# Mutations in a minibinder against a Pseudomonas carrier domain-containing protein

Target, a carrier domain-containing protein from Pseudomonas: MEDTVLKLIEEAMEAGEGTLSKEQSLDWDSIAVLTFMSLANERLDKNLSANRLNACKSVDDVIGLVTES

Starting minibinder: NSATLRLKLIRAVKKILDIYIKQLRKKVKENPEEVDVDEIVEEALEEIDKLLPYSNPKFVDMAKEVAKLIIEQAYEKAIKAQ

Co-folded model of the target and the binder:
Amino acid sequence: MEDTVLKLIEEAMEAGEGTLSKEQSLDWDSIAVLTFMSLANERLDKNLSANRLNACKSVDDVIGLVTES
Amino acid sequence: NSATLRLKLIRAVKKILDIYIKQLRKKVKENPEEVDVDEIVEEALEEIDKLLPYSNPKFVDMAKEVAKLIIEQAYEKAIKAQ
Repeated sequence: MEDTVLKLIEEAMEAGEGTLSKEQSLDWDSIAVLTFMSLANERLDKNLSANRLNACKSVDDVIGLVTES
Repeated sequence: NSATLRLKLIRAVKKILDIYIKQLRKKVKENPEEVDVDEIVEEALEEIDKLLPYSNPKFVDMAKEVAKLIIEQAYEKAIKAQ
């Protein structure tokens, strides 16, 4: 699951595959957040909160959010 | 294909947000005491609702959630800069 979420973050930010790490601080704009929400819903069947995603500061924070639901 | 449609819809949301954020910044600069953030948010959400015939309701709900958050944050920044 963690590697799957990491790859979705990379896709949403249009980062190259394997360019992000779990500990990396996350600096993404609202369009990347919306893209990630759409991907998570389509591929993982997760309904994530934009407010909580926007509050995430690292890739690990996002992974935790996805796995708690 | 769904990837192409997702890109078009996200671009449409971005365009809507850019318009309303620009309007918000102008209103704050001109008359900060008369700015009604809730009205600006409502108008942006109505524009996003027009995407319903071309999208699924879940995407529209997600886009509206993001739009509200971003417009409210833009307001806070603009007020602070005054």

All structures and binding effects described here were computed, not measured, and may be mistaken.

## K14Q and F59L

The K14Q and F59L variant was predicted to weaken binding, so the starting sequence remained the working design. On binder helix 1, Gln14 kept the lysine's contact with target Ile31. On helix 3, Phe59 had rested against target Leu34, whereas Leu59 only grazed target Ser38. Leu34 also lost binder Val13 and gained Ile10, suggesting that the smaller side chain rearranged this hydrophobic cluster.

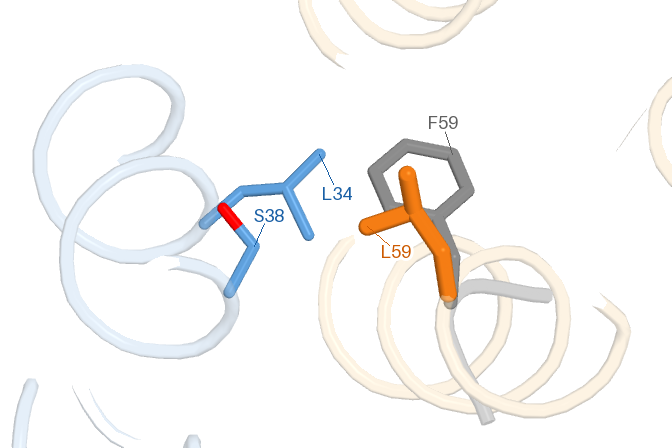
F59L, with the old side chain in gray, the new one in orange and target Leu34 and Ser38 in blue. The close-ups each come from a single predicted structure, whose polar contacts are dashed; the discussion ignores those that don't recur across predictions.

## M62E and Q73N

Together, M62E and Q73N on helix 3 were predicted to weaken binding greatly, and no reliable complex emerged. Binder Met62 had lain across target Met37, Ser38 and Asn41, while Gln73 hardly reached target Asn54. Burying a charge in place of methionine seemed the likelier cause.

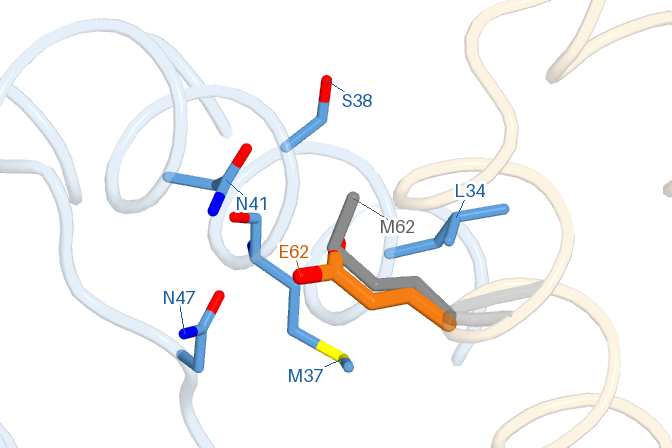
M62E overlaid on the earlier pose, near target Met37, Ser38 and Asn41.

## M62W and I70Q

Predicted binding was essentially unchanged by M62W and I70Q, which were not kept. Binder Trp62 preserved the methionine's contacts and added a hydrogen bond to target Asn47, while Gln70 stayed against target Ser30 and hydrogen-bonded to it. Binder Glu65 gained a hydrogen bond to the backbone of target Asn51, but Leu69 lost target Asn54. The new bonds may only have offset that loss and the cost of shedding water.

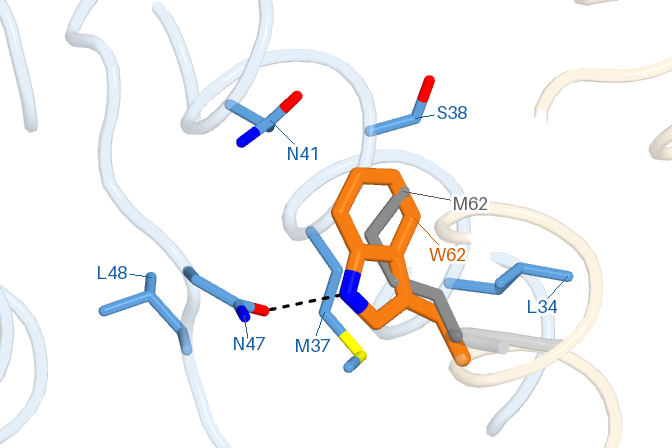
M62W beside target Met37, Ser38, Asn41 and Asn47.

## E65F and V66S

A large weakening of binding was predicted for E65F with V66S, and the binder's placement became uncertain. On helix 3, Glu65 had hydrogen-bonded to the backbone of target Ala50, and Val66 had contacted target Ser30 and Leu34. A phenylalanine side chain cannot form that bond and serine offers little nonpolar surface, so either mutation could have contributed.

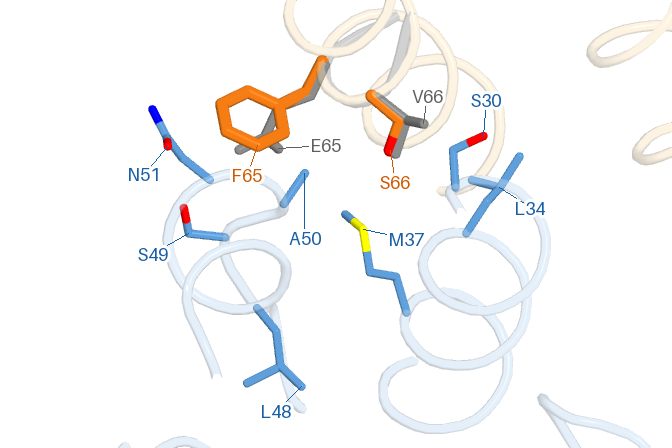
E65F and V66S overlaid on the earlier pose, near target Ser30, Leu34 and Ala50.

## S2M and F59Y

S2M with F59Y was predicted to weaken binding sharply, leaving no dependable bound structure. Binder Ser2 had only brushed target Glu42, whereas Phe59 had covered target Leu34. The added hydroxyl may have fitted poorly beside that nonpolar residue, although its effect was not isolated.

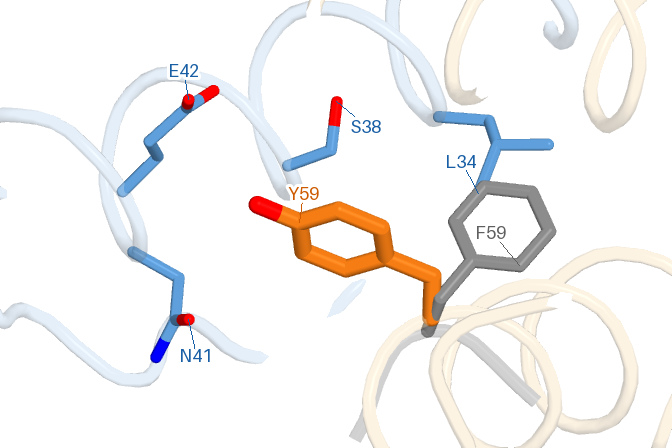
F59Y beside target Leu34, Ser38, Asn41 and Glu42.

## A3K and Q73L

The A3K and Q73L variant was predicted to strengthen binding and became the working design. The contacts did not explain why: binder position 3 stayed clear of the target, and Leu73, like the glutamine, only skimmed target Asn54. An extra positive charge might have suited the acidic target, or leucine might have stabilized helix 3.

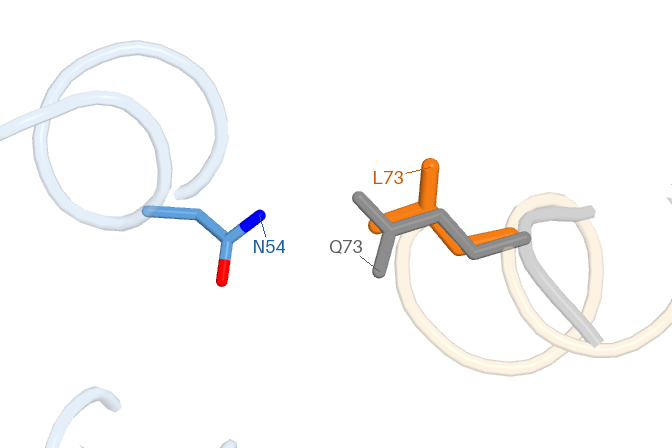
Q73L beside target Asn54.

## L69F and L73I

Combining L69F with L73I was predicted to weaken binding substantially. In the working design, Leu69 had contacted target Ala50, Asn51 and Asn54. Phe69 kept the asparagines but lost Ala50, and binder Ile73 lost the marginal contact with Asn54. The rigid ring may have fitted less closely, and β-branched isoleucine may have suited the helix less well.

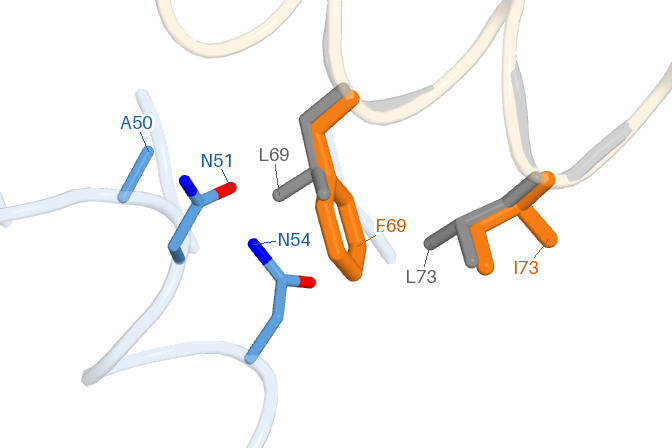
L69F and L73I beside target Ala50, Asn51 and Asn54.

## V66D and I70L

With V66D and I70L, predicted binding was far weaker and the complex could not be modelled reliably. Binder Val66 had nestled among target Ser30, Leu34 and Met37, with Ile70 also against Ser30. A carboxylate in this largely nonpolar site probably cost more than the conservative change at position 70.

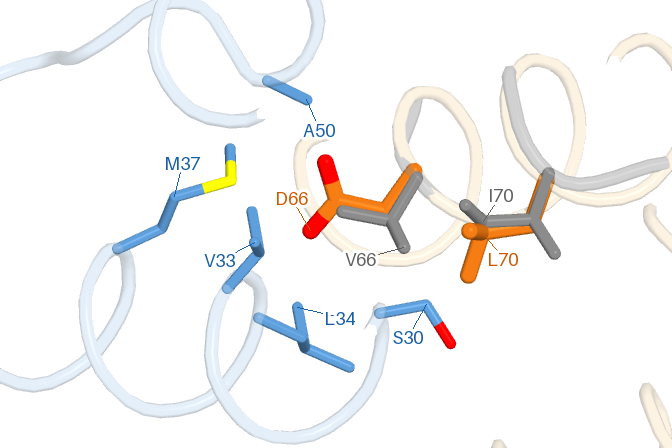
V66D and I70L overlaid on the earlier pose, near target Ser30, Leu34 and Met37.

## F59M and Y75A

The F59M and Y75A pair was predicted to weaken binding greatly. Binder Met59 met target Ser38 instead of Leu34, much as Leu59 had. A new hydrogen bond from binder Ser2 to target Glu42 and a contact from binder Arg6 to target Ser38 evidently did not compensate. Binder position 75 had no lasting target contact, though removing its tyrosine could have affected the fold.

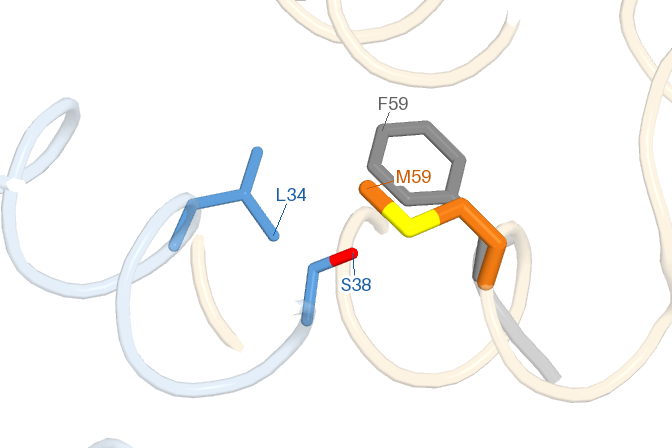
F59M beside target Leu34 and Ser38.

## K14G and F59Y

Much weaker binding was predicted for K14G with F59Y, and no trustworthy pose resulted. Glycine removed the side chain that had leaned on target Ile31 and may have loosened helix 1. The result echoed the earlier F59Y variant, casting further suspicion on the tyrosine.

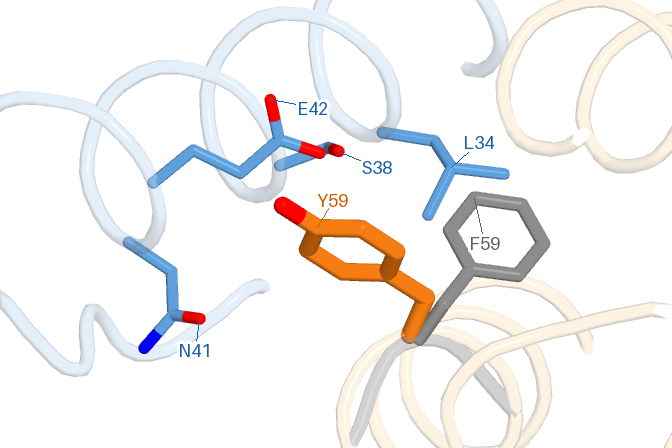
F59Y overlaid on the earlier pose, near target Leu34 and Ser38.

## R6W and L73W

R6W and L73W were predicted to weaken binding severely, leaving the binder's orientation unresolved. In the working design, Arg6 had formed salt bridges with target Glu11 and Glu42, despite nearby target Arg43. Tryptophan could not replace those charge pairs, which probably mattered more than changing binder Leu73 at the interface edge.

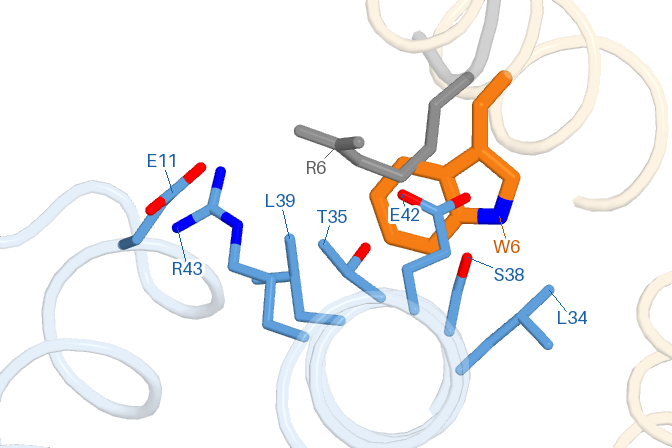
R6W overlaid on the earlier pose, near target Glu11, Glu42 and Arg43.

## R6K and A63H

For R6K with A63H, the prediction was a steep weakening of binding, without a well-defined complex. Lysine retained the charge of binder Arg6 but may not have spanned target Glu11 and Glu42. Binder Ala63 had sat directly against target Leu34, where histidine may have been too bulky.

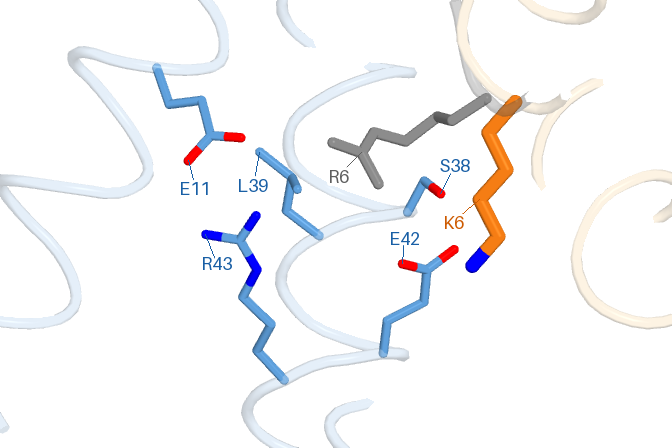
R6K overlaid on the earlier pose, near target Glu11 and Glu42.

## K26E and A74T

Together, K26E and A74T were predicted to strengthen binding, and both entered the working design. Neither binder position 26 on helix 1 nor position 74 on helix 3 consistently touched the target before or after mutation, so the contacts offered no explanation.

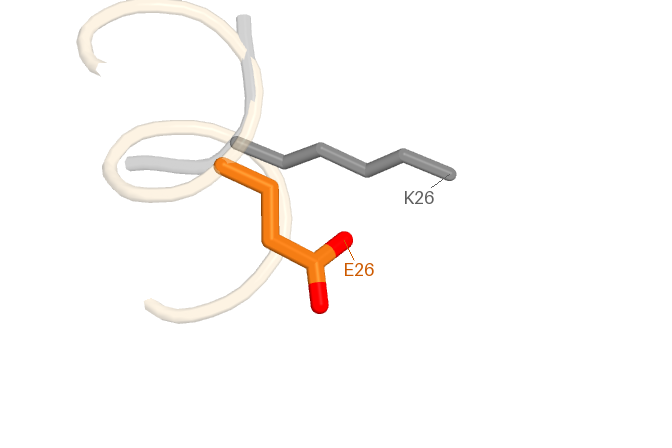
K26E, with no target residue close enough to be drawn.

## F59V and M62Y

The F59V and M62Y variant was predicted to weaken binding drastically and could not be placed with confidence. Binder Phe59 had been touching target Leu34 and Ser38, and Met62 target Met37, Ser38 and Asn41. Because position 62 had accommodated tryptophan, valine's short reach seemed the likelier problem, although tyrosine could also have contributed.

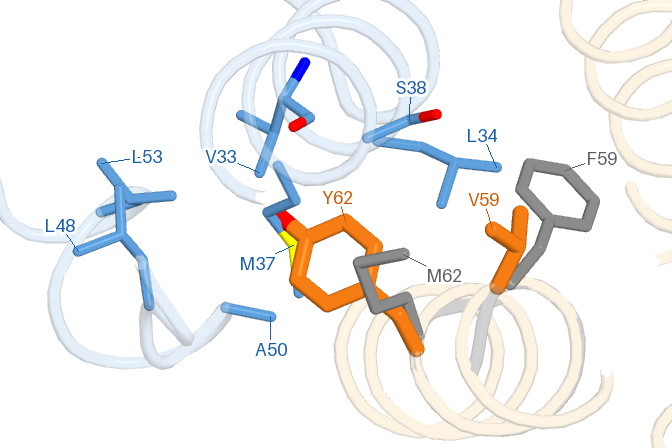
M62Y and F59V overlaid on the earlier pose, near target Leu34, Met37 and Ser38.

## I10E and E65S

Predicted binding weakened greatly with I10E and E65S, and the bound arrangement became unclear. Glutamate introduced a charge where binder Ile10 had covered target Leu34 and Thr35. Serine was probably too short to replace binder Glu65, which had lain along target Ser49 and Ala50 and hydrogen-bonded to the latter's backbone.

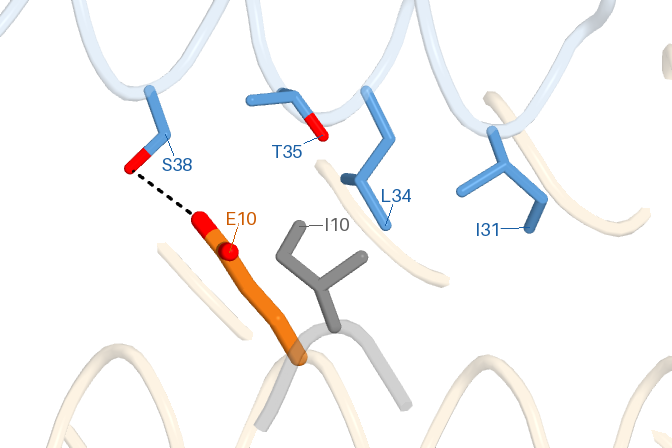
I10E beside target Ile31, Leu34 and Thr35.

## L9N and I70V

L9N with I70V was predicted to strengthen binding, and both mutations were carried forward. Binder position 9 on helix 1 had no persistent target contact in either form, and Val70 met target Ser30 as isoleucine had. The smaller side chain evidently sufficed, but these contacts did not account for the gain.

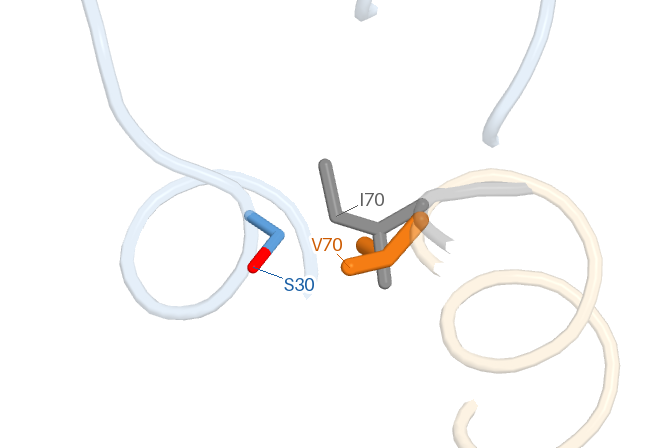
I70V beside target Ser30.

## E33K and K77A

No appreciable change in binding was predicted for E33K with K77A, and neither was retained. Binder position 33 lay in a loop and position 77 on helix 3. Neither engaged the target before or after mutation, consistent with the neutral result.

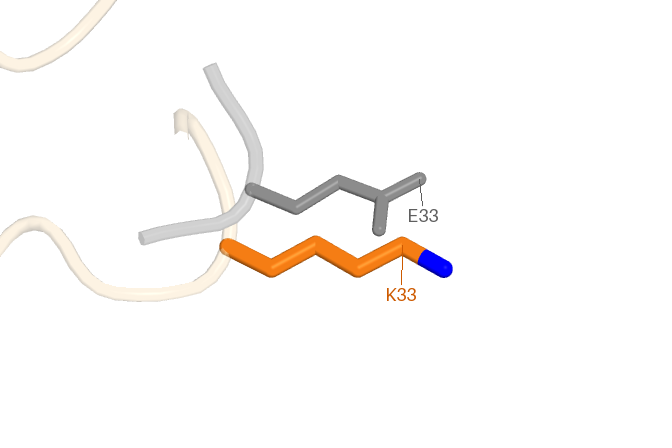
E33K, with no target residue near enough to be shown.

## F59D and E65Q

The F59D and E65Q pair was predicted to weaken binding sharply and yielded no reliable pose. Aspartate replaced the binder's ring against target Leu34 with a short, charged group. This was probably the greater disruption, since glutamine could in principle still hydrogen-bond to the backbone of target Ala50.

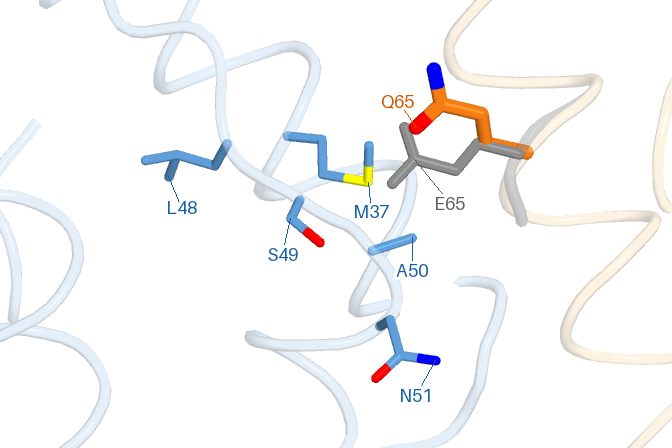
E65Q overlaid on the earlier pose, near target Ser49, Ala50 and Asn51.

## Final design: A3K, L9N, K26E, I70V, Q73L and A74T

The best design overall was: NSKTLRLKNIRAVKKILDIYIKQLREKVKENPEEVDVDEIVEEALEEIDKLLPYSNPKFVDMAKEVAKLVIELTYEKAIKAQ

It was predicted to bind far more strongly than the starting design, with a confidently modelled interface. Its mutations all lay at the edge of that interface or away from it, and their separate contributions remained unknown.

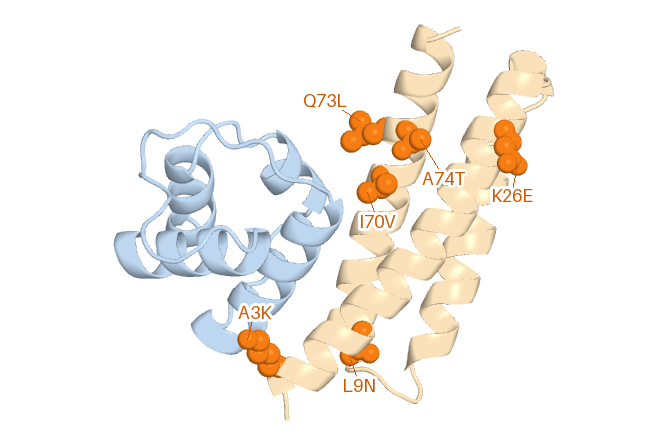
The final complex, with the target in pale blue, the binder in pale orange and side chains differing from the start as orange spheres.

The predictions favored a nonpolar cluster around target Leu34, supplied by binder Ile10, Val13, Phe59, a small Ala63 and Val66. Every variant that replaced Phe59 had weaker predicted binding, although each carried a second mutation. Binder position 62 suited methionine and tolerated tryptophan against target Met37, Ser38 and Asn41.

Around this core, the favored binder residues were Arg6 for salt bridges to target Glu11 and Glu42, Glu65 for a hydrogen bond to the backbone of target Ala50, and a long Lys14 against target Ile31. Aliphatic side chains completed the interface, with Leu69 against target Ala50, Asn51 and Asn54, and Val70 against target Ser30. As far as paired mutations could show, the predictions argued against acidic residues at binder positions 10, 59, 62 and 66, added bulk at 63 and 69, and loss of the polar contacts at 6 and 65.